The binder covers a mostly helical face of the phosphocarrier protein HPr, from the Terrabacteria group. A patch of alanine, valine, isoleucine and leucine side chains lies on this surface, bordered by polar and charged groups. Against it sit two helices of a 65-residue minibinder. All structures and binding outcomes described here come from computation, not measurement.

Target sequence: MARGLQTTRGEIPDPDNRRGVEATAERRLTITNKVGLHARPAALFVQTAARFKDTRVEVVKDGLVRDAKSILGVLTLGVSQGTMITVRAEGPQADAAVAALTDLVSRDFDE

Starting binder sequence: QSRKEIARRKLEAMDRSYKRRMEEFERRVAATGDARERRRLRERFFSRFEEFMKRIYELLAILRQ

This is the structural model for those sequences.
Amino acid sequence: MARGLQTTRGEIPDPDNRRGVEATAERRLTITNKVGLHARPAALFVQTAARFKDTRVEVVKDGLVRDAKSILGVLTLGVSQGTMITVRAEGPQADAAVAALTDLVSRDFDE
Amino acid sequence: QSRKEIARRKLEAMDRSYKRRMEEFERRVAATGDARERRRLRERFFSRFEEFMKRIYELLAILRQ
């Protein structure tokens, strides 16, 4: 069986996942822009996540998990300047999704 | 239906509508080969954004009462 329950370190699939290997990625970020994840920054965040159609993208604050592709989900997290969030993704483009959102945050949403 | 329940339902409908519009916007941007037209599509999409956000925040304020 080429798809055994044992994998290499790094991108380790869940042993109970029978749907095949899916990449995962996550990164902790501090939000430094003045308004946080509200208004235009929130829309840019959601738009960026939405580019990765075959990949689930989530944003986490204080244990609360939201779909990063939902504008209402992002807005209701209450992410202000200085808030730490985790961006995580699962799917074929997980690394690319996390990298794109990290880059957006690092640029303060092109403000 | 209470004011909070009505507001919650409107917010959920606005969220579904925004997701649908974002998907359509991304599809149109991906389909055009003209960088100038892509920029105009982005500007147009975001030109409606302030009114949308104002309405979202008004409804969220109702839920916090």

On the binder's first helix, L11 and Y18 rest against target L72 and I71, respectively. Binder D15 hydrogen bonds to target S70 and the backbone of I71 and L72, binder K19 forms a salt bridge with target D67, and binder M22, F25 and E26 gather around target Q47. From the second helix, F46 covers target R40, A43 and L44, while M53 and Y57 reach target A39. This sequence is the first working design, and each new design is made from, and compared with, the working design of the moment.

## Design 1: F25Y

The replacement F25Y leaves computed binding about the same. Either ring lies against target Q47, and the added hydroxyl finds no steady hydrogen-bond partner on the target, which may be why it matters so little. The working design keeps F25.

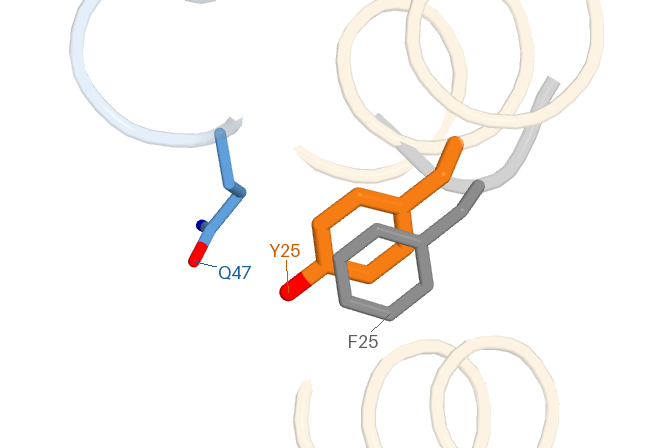
F25Y beside target Q47, with the old side chain in gray, the new one in orange and the target in blue. The close-ups each come from a single predicted structure, whose polar contacts are dashed; the discussion ignores those that don't recur across predictions.

## Design 2: Y57Q

With Y57Q, computed binding goes down. The tyrosine hydrogen bonds to target H38 and the backbone of A39, whereas glutamine makes no lasting contact. Although an amide can form such bonds, it probably lacks the reach of a hydroxyl held out on a rigid ring. Y57 stays.

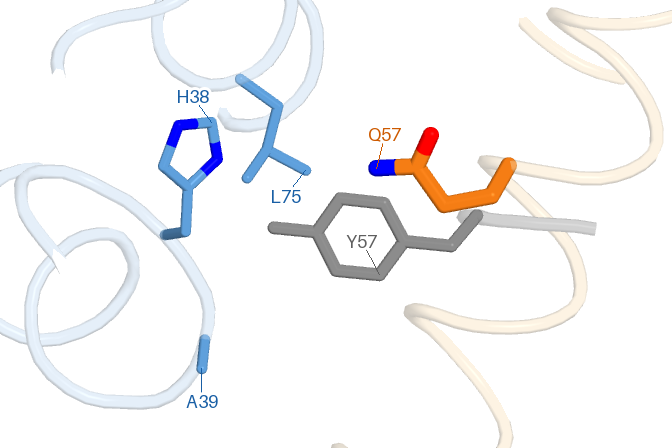
Y57Q with target H38, A39 and L75.

## Design 3: L11W+F46W

The calculation strongly disfavors L11W+F46W. Binder W11 touches target T76 as well as L72, and W46 covers target R40, A43 and L44 as phenylalanine does. However, binder D15 loses its bond to the target L72 backbone, and binder K19 its salt bridge. The larger rings may push these polar groups out of position, though their separate effects are unknown.

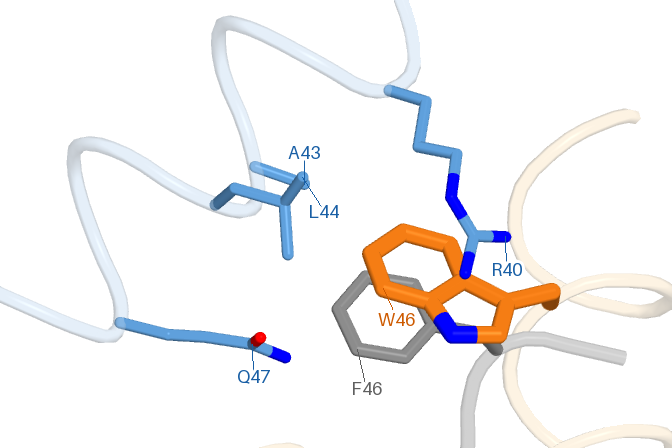
F46W among target R40, A43, L44 and Q47.

## Design 4: L11P+F52K

Computed binding falls sharply with L11P+F52K. In the working design, L11 meets target L72 and F52 meets target I71; the variant cannot be placed reliably on the target at all. Proline tends to break helices, and lysine brings a charge to a nonpolar contact, so either could be responsible.

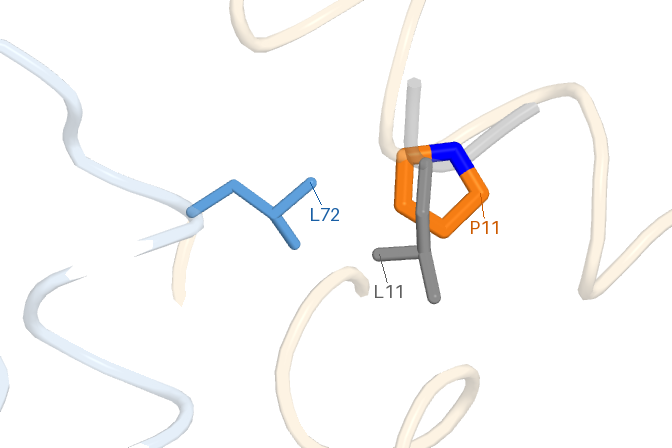
L11P with target L72.

## Design 5: E12D+M22F

E12D+M22F is heavily disfavored by the calculation. Either acid at binder position 12 only grazes target L72. F22 keeps the methionine's contact with target Q47 and adds A50, but the binder loses the K19 salt bridge, the E26 bond to target Q47 and the F52 contact with target I71. A rigid ring may fit here less readily than flexible methionine.

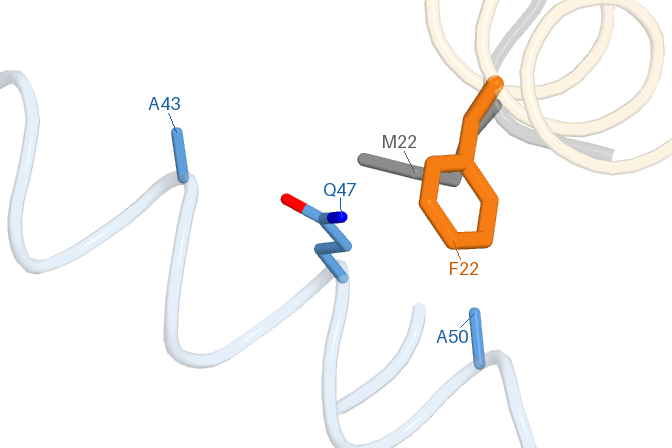
M22F near target A43, Q47 and A50.

## Design 6: E26N+F49M

With E26N+F49M, computed binding goes up greatly. Binder E26 already hydrogen bonds to target Q47, but N26 bonds to both its side chain and its backbone and nestles against it. Asparagine can donate hydrogen bonds as well as accept them, which plausibly suits this site.

Binder M49 gives up the phenylalanine's contact with target A43, and binder F52 leaves target I71. Meanwhile, binder K19, M22 and Y57 gain contacts with target K69, V46 and L75, respectively. Neither replacement is tested alone, and both enter the working design.

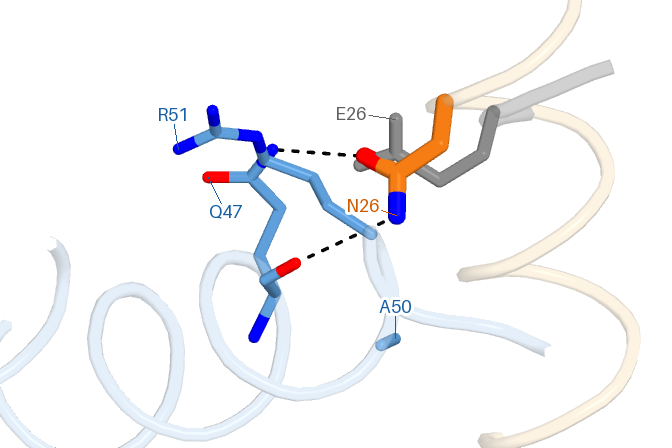
E26N with target Q47, A50 and R51.

## Design 7: N26E+R42K

N26E+R42K lowers computed binding. The restored glutamate still bonds to target Q47 but lacks the backbone bond and close fit of asparagine. Binder position 42 stays marginal, brushing target R40 instead of L44 and Q47. The result is consistent with a useful role for N26, which is retained.

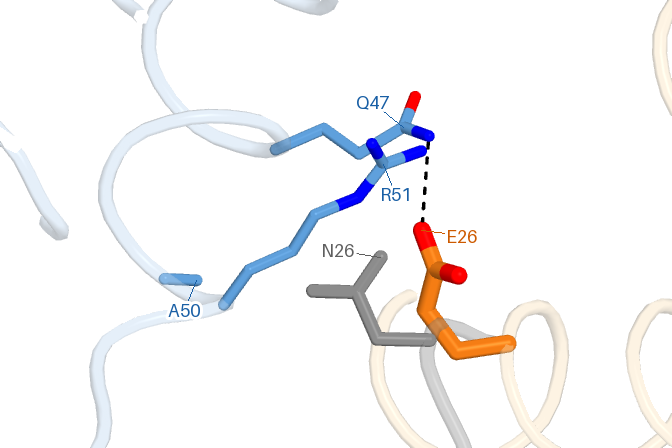
N26E beside target Q47, A50 and R51.

## Design 8: F46K+L60I

The pair F46K+L60I sends computed binding far down. The ring that covers target R40, A43 and L44 gives way to a positive charge near R40, probably exchanging good packing for repulsion. Binder position 60 also shifts from target T76 to L75, and binder N26 loses its bond to the target Q47 backbone, so the cost may have several sources.

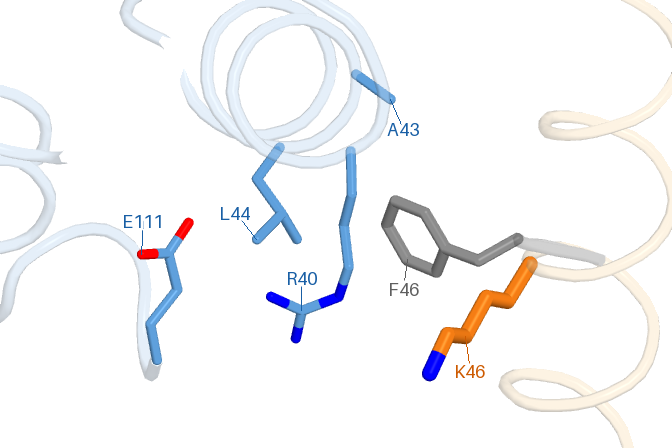
F46K with target R40, A43, L44 and E111.

## Design 9: L11F+R42K

L11F+R42K is strongly disfavored by the calculation. Binder F11 spreads from target L72 onto T76, while K42 has no stable partner. Nearby, binder D15 loses its packing against target S70 and its bond to the I71 backbone. As with tryptophan, extra bulk at position 11 may disturb the aspartate one helical turn away.

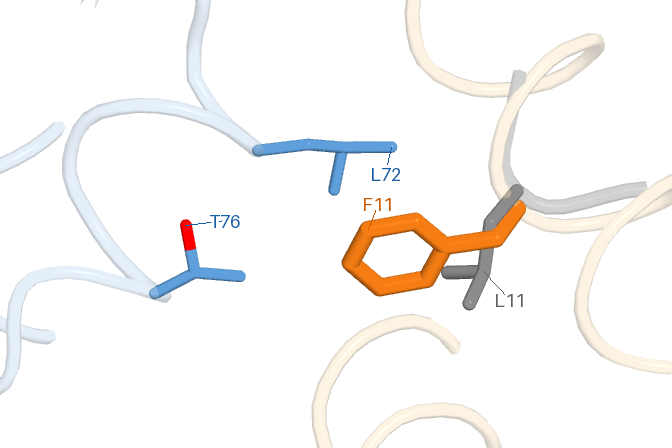
L11F beside target L72 and T76.

## Design 10: D15H+R42H

Computed binding drops steeply with D15H+R42H. Binder H15 still hydrogen bonds to target S70, but no longer to the backbone of I71 and L72. Those target residues begin a helix, where exposed NH groups suit a small, negatively charged acceptor, and histidine seems a poor substitute. The binder's K19 salt bridge also disappears, and H42 makes no consistent contact.

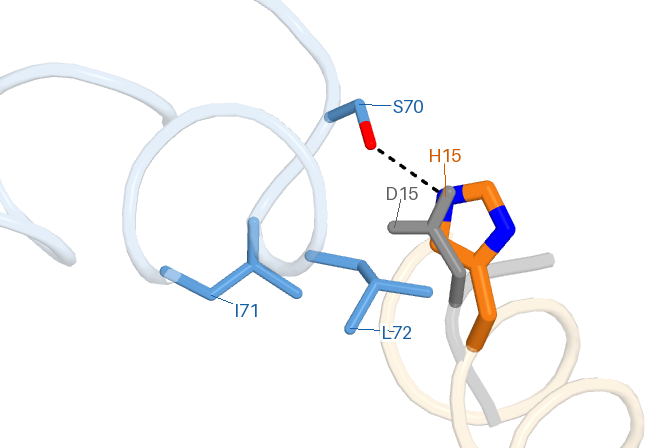
D15H with target S70, I71 and L72.

## Design 11: N26T+R42N

The calculation disfavors N26T+R42N. Binder T26 rests on target A50 and forgoes the asparagine's bonds to target Q47. Binder N42 forms its own bond to Q47, where arginine makes only a glancing contact, but this apparently does not compensate. The working design is unchanged.

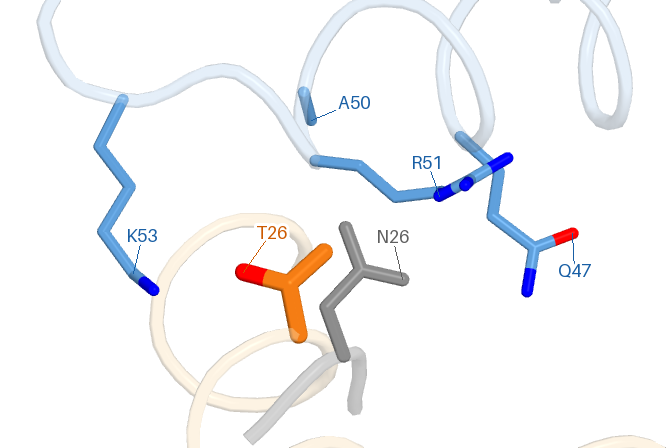
N26T near target Q47, A50, R51 and K53.

## Design 12: M53I

M53I raises computed binding. Both side chains touch target A39, I71 and L75, so the contacts alone do not explain the gain. Isoleucine is branched and less flexible, and may fill this nonpolar site with less loss of freedom. I53 joins the working design.

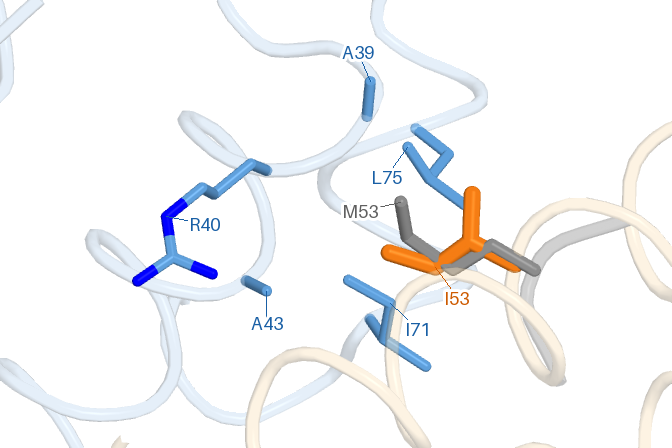
M53I among target A39, R40, A43, I71 and L75.

## Design 13: D15H+I53V

With D15H+I53V, computed binding goes down by a wide margin. Binder H15 lies against target S70 and L72 without any of the aspartate's hydrogen bonds. The smaller V53 keeps target L75 but no longer reaches A39 or I71, and the binder's K19 salt bridge is lost. Both the polar and the nonpolar losses probably contribute.

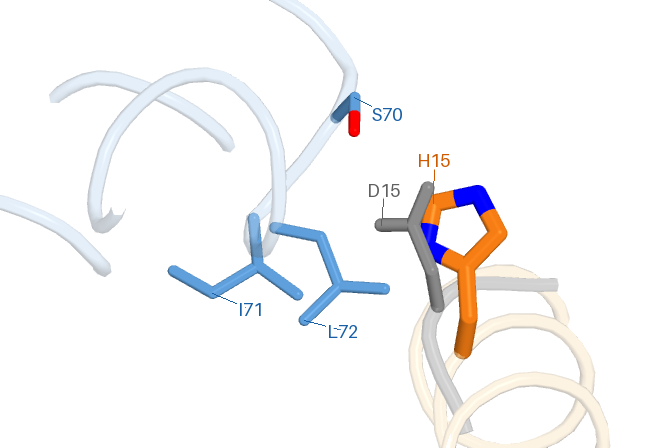
D15H beside target S70, I71 and L72.

## Design 14: Y18K+F25R

Y18K+F25R greatly reduces computed binding. The original rings lean on target I71 and Q47, respectively, while neither charged replacement settles on the target. Binder N26 also loses a hydrogen bond to Q47. New contacts from binder M49 to target A43 and from binder F52 to target I71 appear insufficient to replace the aromatic packing.

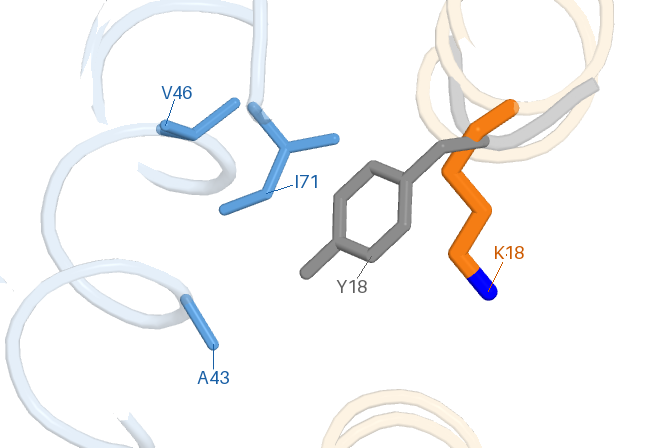
Y18K with target A43, V46 and I71.

## Design 15: Y18F+E23D

Y18F+E23D is favored by the calculation. Where tyrosine meets target I71, F18 also meets A43 and V46, suggesting that the ring sits better in this nonpolar patch without its hydroxyl. Binder D23 skims target A50, whereas E23 has no regular contact, and binder K19 gains a contact with target S70. The contacts point toward F18, but the two replacements are not separated, and both pass into the working design.

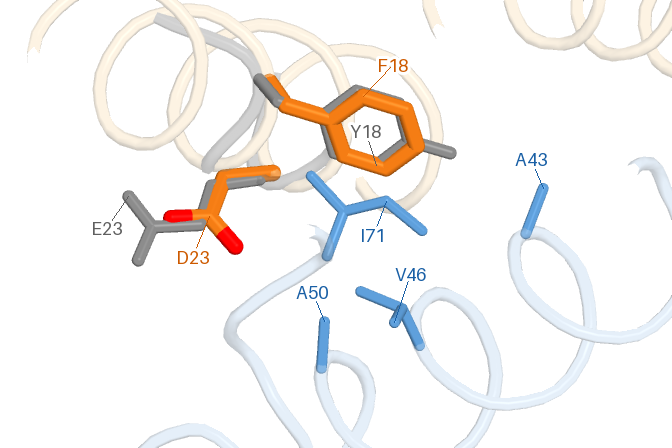
Y18F and E23D with target A43, V46, A50 and I71.

## Design 16: F18R+N26Q

For F18R+N26Q, computed binding is far lower. Binder R18 keeps target I71 but loses A43 and V46, and brings a charge to a hydrophobic surface. Q26 retains only the backbone bond to target Q47, perhaps because its extra methylene misplaces the amide. Binder E50 also stops packing against target R40.

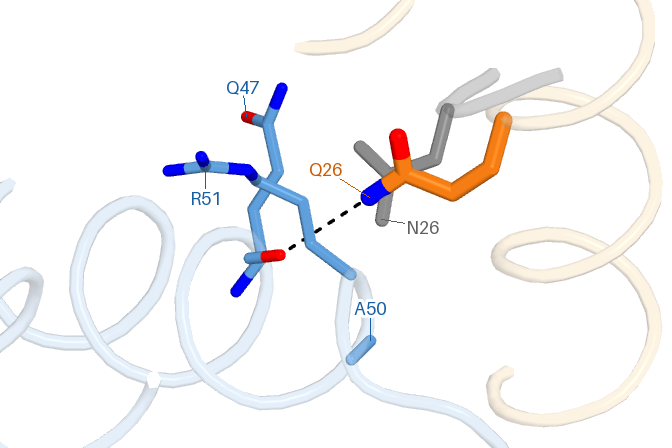
N26Q beside target Q47, A50 and R51.

## Design 17: L11F

On its own, L11F brings computed binding down. Phenylalanine touches target L72 as leucine does, but on the binder's second helix I56 loses target I71 and L60 loses target T76. The larger side chain may alter how the helices sit on the surface. L11 is kept.

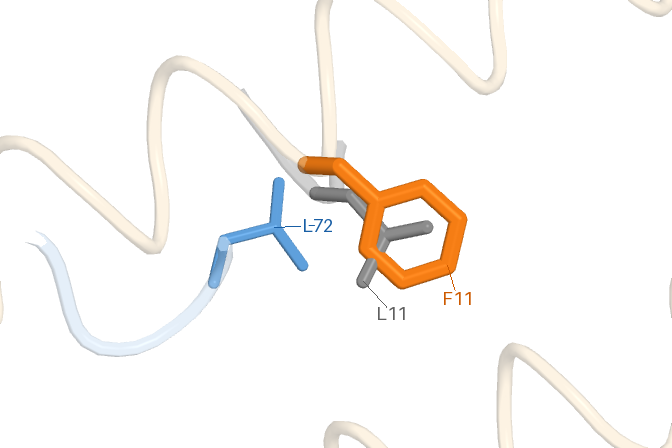
L11F with target L72.

## The final design

The best design overall is design 15, which carries Y18F+E23D+E26N+F49M+M53I. Its computed binding is far above that of the starting binder.

Final binder sequence: QSRKEIARRKLEAMDRSFKRRMDEFNRRVAATGDARERRRLRERFFSRMEEFIKRIYELLAILRQ

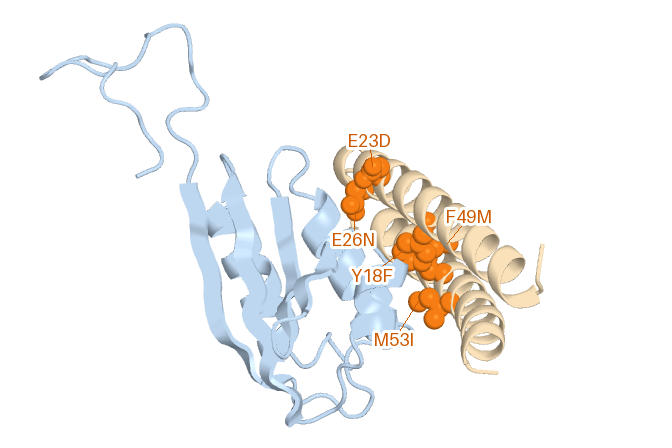
The final complex, with the target in pale blue, the binder in pale orange and side chains that differ from the start as orange spheres.

Over the target's hydrophobic patch, the predictions favor closely fitted nonpolar side chains. These are phenylalanine at binder position 18, against target A43, V46 and I71; isoleucine at 53, against target A39, I71 and L75; and leucine at 11, against target L72. Phenylalanine at binder position 46 extends the packing across target R40, A43, L44 and Q47, with support elsewhere from binder M22, I56, L60 and an aromatic ring at 25.

Around that patch, they favor polar groups of suitable length: aspartate at binder position 15 for target S70 and the adjoining backbone, asparagine at 26 for target Q47, and tyrosine at 57 for target H38. Binder K19 and E50 supply opposite charges for target D67 and R40, respectively.

The calculation disfavors designs with larger rings at binder positions 11, 22 or 46, positive charges in place of the interface aromatics, histidine at 15, or proline at 11, although most of this evidence comes from paired replacements. A bulkier side chain can touch more of the target while existing hydrogen bonds and salt bridges are lost, so the predictions favor packing that leaves those interactions in place.